Side-chain swaps in a minibinder against coenzyme F420 hydrogenase

The target is a bacterial protein annotated as coenzyme F420 hydrogenase, possibly just one domain of it.

Target sequence: MYLELFNKDILIIGCGNPLLGDDGFGPAVIRSLELQDVLPGGIGLLDAGTSIRELLFDMLLSGRVPELLVIIDAVQVSHALPGEIIRIDVDGIPGNKIADYSLHQFPTTNMLQELKASCRTKIVIYAVQVADVPEMVRPGLSLPVKAAVPRMCDLIRRWIYGKDGLSCDRELPPC

Starting binder, an 80-residue design with two helices: GEEELRNTENYLRLLNAFLALGEDLIADYEEKQASGKSSKADDEYLASLKEKKIKVIEMIKEQKEKRKEVKKEVKKEKAQ

In silico complex, binder last:
């Protein structure tokens, strides 16, 4: 399954556990894009669930890395309102603090930063500010996070189909 | 030259991060296995992780030898 995905120039990956409230944002975005869009052939979509580390490990072992990796995740930060979509710059986060931003364990060794440094892969992380992430199984997005799903999809579409057709080299707009 | 040395050092750092990721995964799957919560597929993946870790370790060894050779070339170039 992953082999065809590793041949893509651009990977858009949703992270999170859909059984734990707003932690299901990433998978929901991927699901929405899969149902409603036909993307250009160089763009892969993947619902990684809670398995982003396994994906990154297998990608590196394959020797095939994308030009651009877009990660859709969930975050709890003090400055954001629920449903806000936050762009996280991998370069601006100290390596030992990447885990503090994500509700999922990104590699503790700053794998994303090293992938960028060594393979020139561009890495963009979009995260929704959660309202509710329960400790026990409780599926379903809160109202503000559910409303953020189509907004995230619109951001991705605007980036892909940018006015000048140079979408791979453009920064995604701020949320 | 010096660019090749820099690329060699960058790749070695990537391989070490790769190894650390593999070790994190192995630890988590071993804990799952020890607690009796692992599936047959989980156990098969854990076995494959251990094999892949050995491959990454060999890649690191090869890259360290390449670094030695590149350093020798840079030293020769500076002496000329």
């Amino acid at each position: 399954m992953y082999l065809e995905l590793f041949n893509k120039d651009i990977l858009i990956i949703g992270c999170g556990n859909p059984l734990l409230g707003d932690d299901g944002f990433g998978p929901a975005v991927i699901r929405s894009l899969e149902l409603q869009d036909v993307l250009p052939g160089g763009i892969g979509l993947l619902d990684a669930g809670t398995s982003i580390r396994e994906l990154l490990f297998d990608m590196l072992l394959s020797g095939r890395v994308p030009e651009l990796l877009v990660i859709i995740d969930a975050v709890q930060v003090s400055h954001a309102l629920p449903g806000e979509i936050i762009r996280i710059d991998v370069d601006g986060i100290p390596g030992n603090k990447i885990a503090d931003y994500s509700l999922h364990q990104f590699p503790t060794t700053n794998m994303l930063q090293e992938l960028k440094a060594s393979c020139r892969t561009k890495i963009v992380i979009y995260a929704v500010q959660v309202a509710d992430v329960p400790e026990m199984v409780r599926p379903g997005l809160s109202l503000p996070v559910k409303a953020a799903v189509p907004r995230m999809c619109d951001l991705i579409r605007r980036w892909i189909y940018g006015k000048d057709g140079l979408s791979c080299d453009r920064e995604l707009p701020p949320c | 030259g010096e660019e090749e040395l820099r690329n060699t050092e960058n790749y070695l750092r990537l391989l070490n991060a790769f190894l650390a990721l593999g070790e994190d995964l192995i630890a988590d799957y071993e804990e799952k296995q020890a607690s009796g919560k692992s599936s047959k597929a989980d156990d098969e993946y854990l076995a494959s992780l251990k094999e892949k870790k050995i491959k990454v370790i060999e890649m690191i060894k090869e890259q360290k030898e390449k670094r030695k050779e590149v350093k020798k070339e840079v030293k020769k170039e500076k002496a000329q």

The site is mostly helical. The target offers hydrophobic Leu56, Phe57, Leu60, Leu61 and Met111 alongside polar Arg53, Glu54, Asp58, Glu114 and Ser118. All structures and binding changes here are computed, not measured. Each variant makes swaps in the incumbent, meaning the best binder so far, and is compared with it.

We begin with Leu25Ile in the first helix, where leucine rests against the target's Arg53, Glu54 and Phe57. Relative to the incumbent, this variant is predicted to bind worse. Isoleucine keeps the first two contacts but loses Phe57, perhaps because branching close to the backbone limits its reach and suits a helix less well.

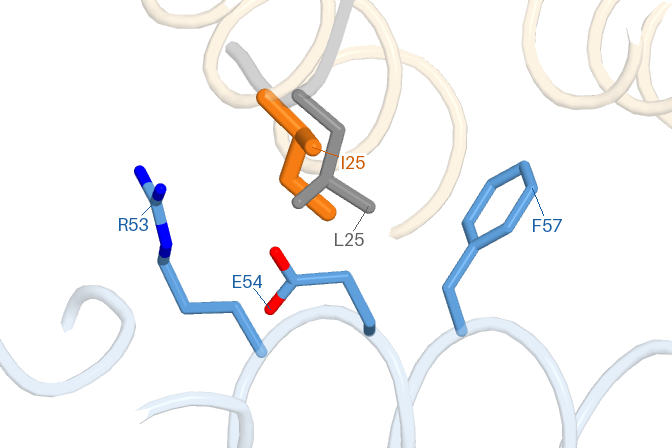
Leu25Ile beside target Arg53, Glu54 and Phe57, with the old side chain gray, the new one orange and the target's residues blue. Only one of the repeated predictions is pictured each time, with dashes for its possible hydrogen bonds; some don't hold up in repeat predictions, and the text doesn't count them.

Next come Leu14Ile and Leu49Ile together. Leu14 contacts the target's Leu60, Glu114 and Ser118, while Leu49, on the second helix, meets its Phe57. The pair lowers predicted affinity. Ile14 trades Leu60 for the target's Leu115 and Cys119, and Ile49 makes no lasting contact. Either change in shape could be responsible.

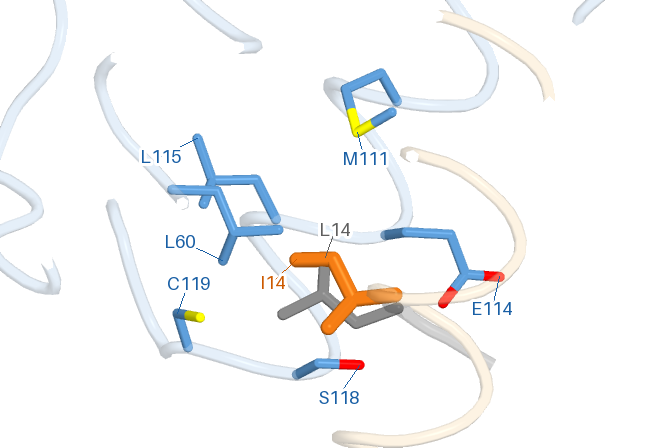
Leu14Ile with target Leu60, Met111, Glu114, Leu115, Ser118 and Cys119.

Arg13Gln replaces an arginine that forms a salt bridge with the target's Glu114. The modelled complex appears less stable than the incumbent's. Glutamine only grazes Glu114, and binder Leu14 loses target Leu60. A neutral side chain is probably a poor substitute beside this carboxylate.

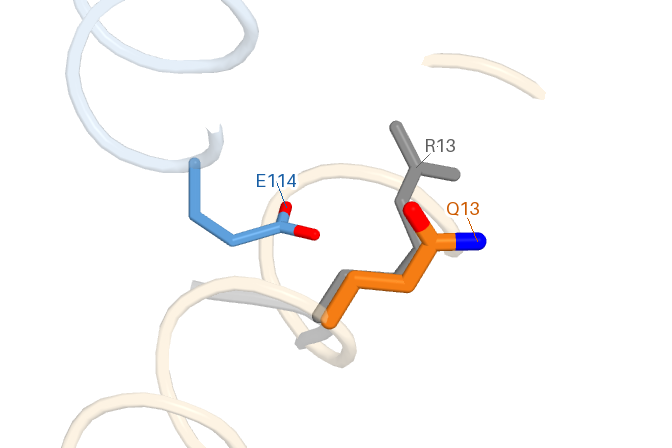
Arg13Gln next to target Glu114.

Glu4Arg and Ala27Lys change two first-helix positions with no steady hold on the target. For this variant, the interface is predicted to bind better, so both swaps carry forward. Neither new residue engages the target. Binder Leu14 trades target Leu60 for Leu115, and binder Asn10 loses its backbone hydrogen bond to target Ser118. These contacts offer no clear explanation, and neither swap can be credited alone.

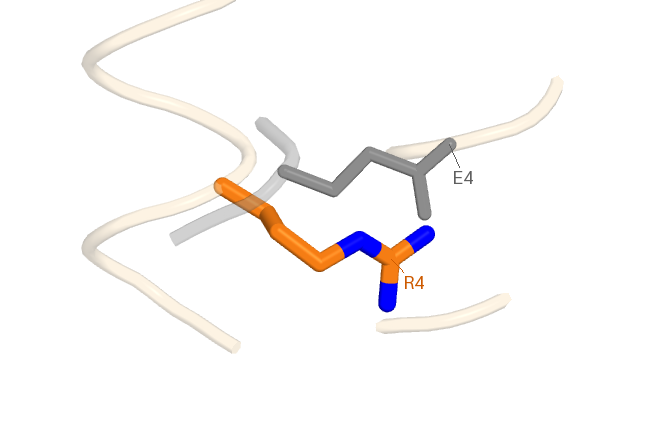
Glu4Arg, with no target residue close enough to draw.

Now take Phe18Leu with Leu25Met. Phe18 lies on the target's Phe57, Leu60 and Leu61, and Leu25 on its Arg53, Glu54 and Phe57. The variant is expected to bind about as well as the incumbent. Both replacements keep all those partners, which suits a conservative exchange, although opposing effects could be cancelling.

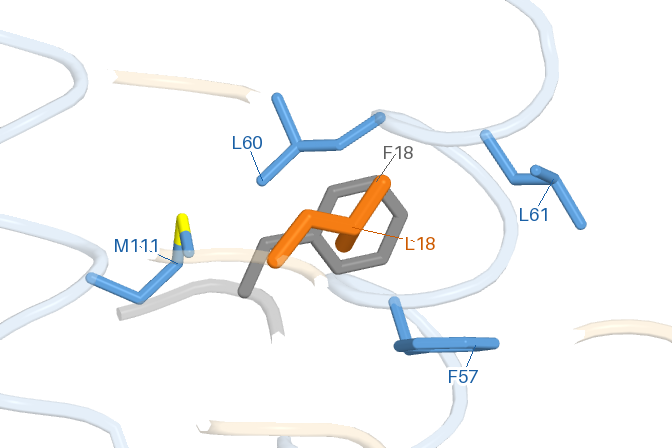
Phe18Leu among target Phe57, Leu60, Leu61 and Met111.

Tyr11His and Tyr45Trp replace tyrosines that respectively brush the target's Ser118 and lean on its Glu54. With the incumbent as baseline, computed affinity drops sharply. His11 has no steady partner, Trp45 reaches target Arg53 as well as Glu54, and the binder shifts, pulling its Leu21 off target Arg53 and Phe57. The bulky indole may force that move, but the histidine could also contribute.

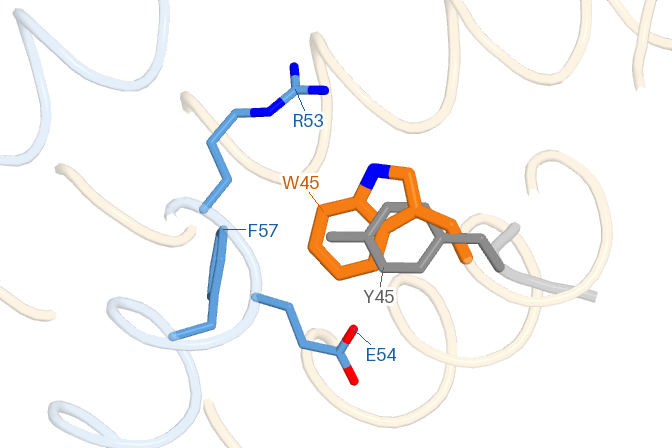
Tyr45Trp near target Arg53, Glu54 and Phe57, with the old binder overlaid on the new pose.

Asp28Tyr swaps out the acid that pairs with the target's Arg53. Carrying it, the modelled complex appears less stable. Tyrosine finds no lasting contact, and the binder slides into a pose that gains contacts with target Leu60 but breaks the bridge from binder Arg13 to target Glu114. The aspartate likely helps hold the helix in register.

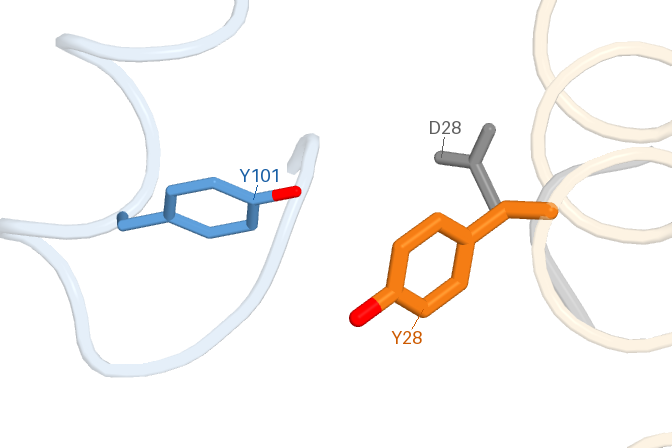
Asp28Tyr near target Tyr101, with the old binder overlaid on the new pose.

Leu25Glu puts an acid where leucine touches the target's Arg53, Glu54 and Phe57. The interface is predicted to bind much as before, so the incumbent stays. Glutamate forms a salt bridge with Arg53 and touches target Pro107, while the pose shifts and binder Arg13 loses its bridge. New contacts seem to offset the lost ones, so this position need not be hydrophobic.

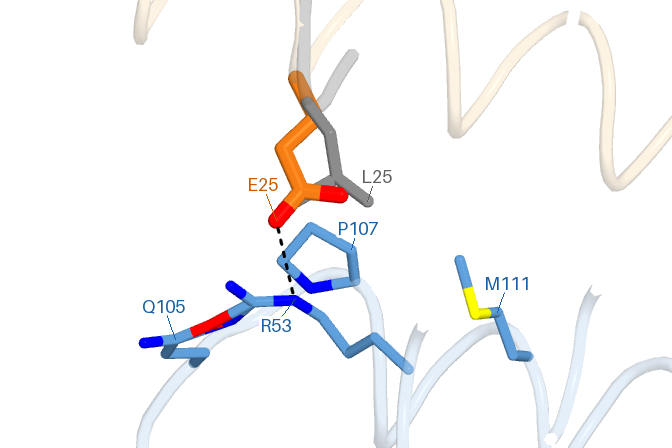
Leu25Glu with target Arg53, Gln105, Pro107 and Met111, the old binder overlaid on the new pose.

Ala17Phe enlarges a small residue tucked against the target's Met111. Relative to the incumbent, predicted binding is far worse. The ring touches the target's Asn110, Met111 and Glu114, while binder Leu14 loses target Leu115. There is probably too little room here, and reaching more neighbors does not make up for crowding.

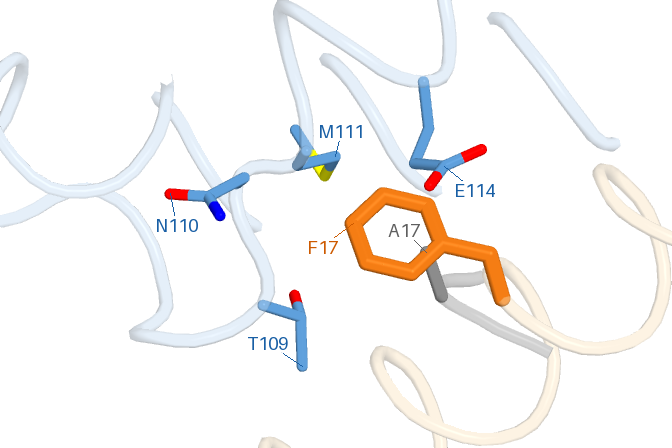
Ala17Phe against target Thr109, Asn110, Met111 and Glu114.

Asn10Lys arrives with Gly22Ala. Asn10 currently skims the target's Glu114, Ala117 and Ser118, and Gly22 just brushes its Phe57. Together the swaps greatly lower computed affinity. Lys10 only grazes Ala117 and Ser118, while Ala22 now presses on Phe57. Alanine usually favors a helix, but its methyl may intrude on space the ring needs. The lysine cannot be ruled out, though.

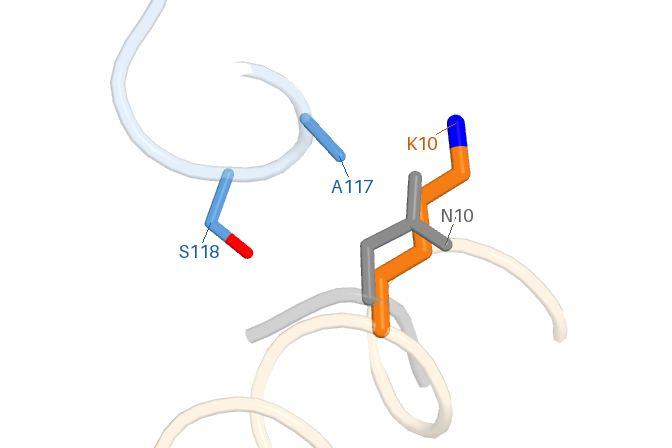
Asn10Lys beside target Ala117 and Ser118.

Phe18Leu returns on its own, again replacing the ring that lies on the target's Phe57, Leu60 and Leu61. The modelled complex appears more stable, and this becomes the incumbent. Leucine keeps all three partners and adds target Met111, while binder Asn10 regains its backbone hydrogen bond to target Ser118. The smaller side chain probably seats better in this hydrophobic patch. In hindsight, Leu25Met may have cancelled that benefit earlier.

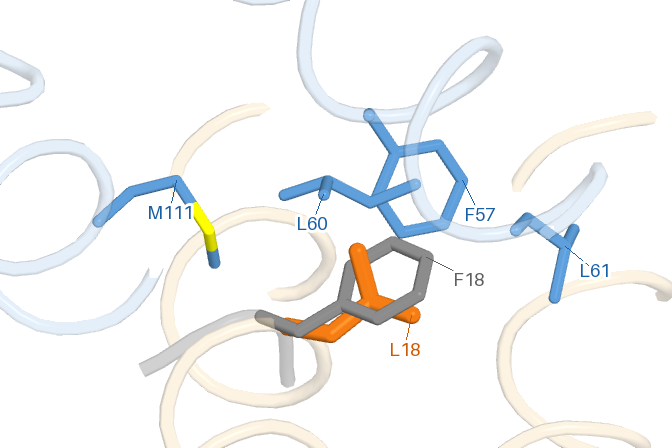
Phe18Leu with target Phe57, Leu60, Leu61 and Met111.

Asn10Ala and Glu23Lys replace the residue hydrogen-bonded to the target's Ser118 and one with no steady target contact. The interface is predicted to bind about the same, and neither swap is kept. Ala10 sits only lightly against Ser118 and its neighbors, Lys23 stays unengaged, and binder Leu21 picks up target Pro107. The hydrogen bond looks dispensable, at least in this combination.

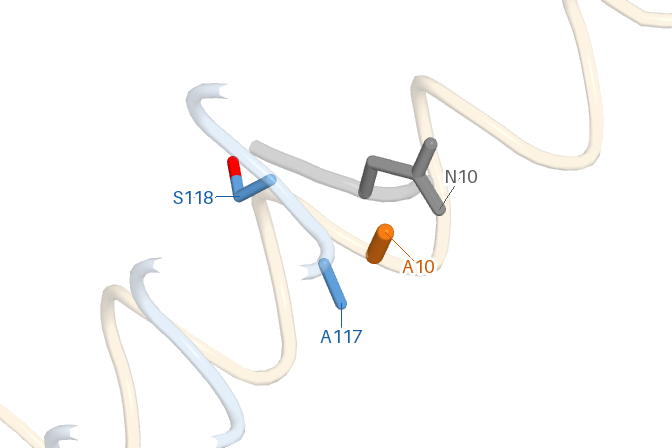
Asn10Ala near target Ala117 and Ser118.

Tyr29Phe and Tyr45Glu alter two tyrosines resting on the target's Glu54, with Tyr29 also hydrogen-bonding to it. Relative to the incumbent, the variant is expected to bind worse. Phe29, lacking the hydroxyl, hardly meets Glu54, and Glu45 has no steady contact. The lost hydrogen bond, repulsion between acids, or both could explain it.

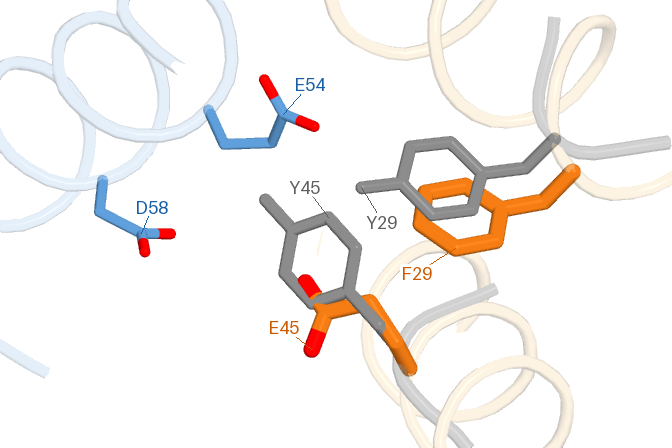
Tyr29Phe and Tyr45Glu with target Glu54 and Asp58.

Arg13Lys and Tyr45Met replace the salt-bridge partner of the target's Glu114 and a ring lying on its Glu54. Predicted affinity stays near baseline, leaving the incumbent in place. Both new residues touch those acids only lightly, and binder Val56 gains target Phe57. Since glutamine at 13 fared worse, positive charge may matter more there than a tight bridge, although the second swap clouds the comparison.

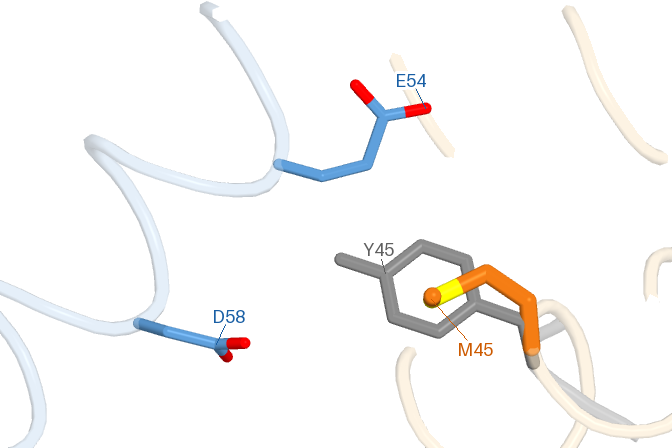
Tyr45Met near target Glu54 and Asp58.

Lys52Glu reverses the charge of a second-helix residue that lies along the target's Phe57 and Leu61 and pairs with its Asp58. The modelled complex appears about as stable as the incumbent's, so the swap is dropped. Glutamate loses the bridge but keeps both hydrophobic contacts, suggesting that this ion pair contributes little.

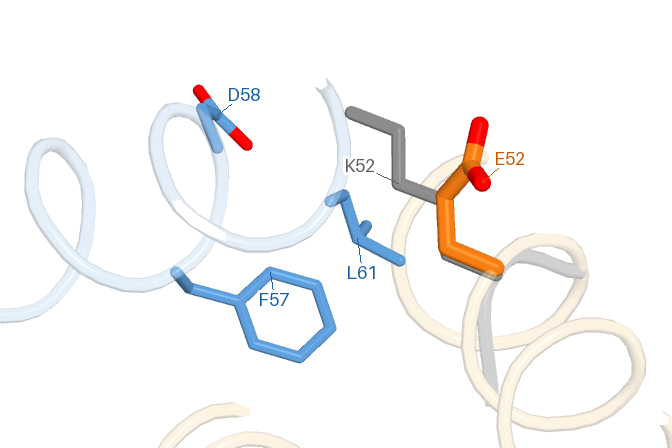
Lys52Glu beside target Phe57, Asp58 and Leu61.

Lys75Ala trims a second-helix residue with no steady target contact. Predicted binding is essentially unchanged, and the incumbent stands. Alanine makes no lasting contact either, which fits a position outside the interface.

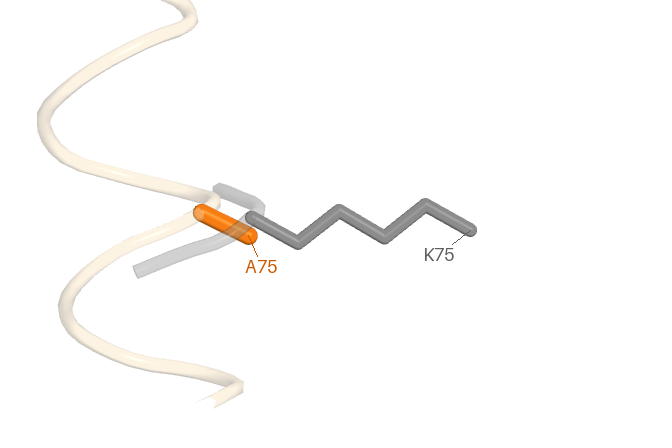
Lys75Ala, with no target residue near enough to show.

The best design overall carries Glu4Arg, Phe18Leu and Ala27Lys. Its interface is confidently modelled, and it is predicted to bind far better than the start.

Final sequence: GEERLRNTENYLRLLNALLALGEDLIKDYEEKQASGKSSKADDEYLASLKEKKIKVIEMIKEQKEKRKEVKKEVKKEKAQ

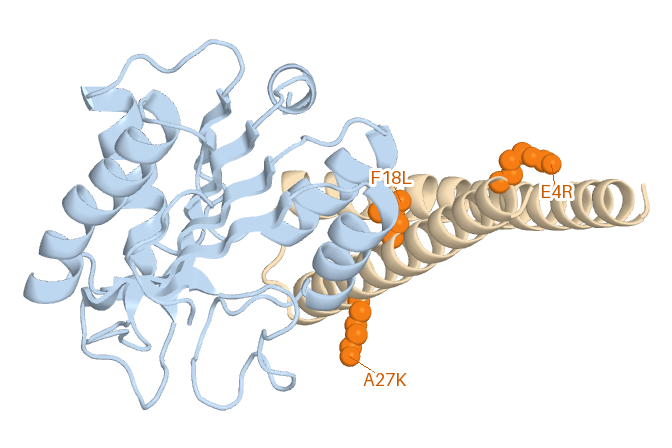
The whole final complex, with the target pale blue, the binder pale orange and side chains that differ from the start as orange spheres.

So what does this target want? The predictions favor a hydrophobic face built from binder leucines 14, 18, 21, 25 and 49, much of it around target Phe57. Leucine beats phenylalanine at 18, while Leu21 is supported only by its contacts. Position 17 should stay small, and keeping Gly22 is prudent. Around that face, the predictions favor a positive residue at binder 13 for target Glu114, Asp28 for target Arg53, and probably Tyr29 for target Glu54. Arg4 and Lys27 help as a pair, for reasons that remain unclear.

The swaps to avoid on this evidence are isoleucine at binder 25 (glutamate is tolerated), glutamine at 13, phenylalanine at 17 and tyrosine at 28. Isoleucine at 14 or 49, lysine at 10, histidine at 11 and tryptophan or glutamate at 45 are suspect too, but were only tried in pairs.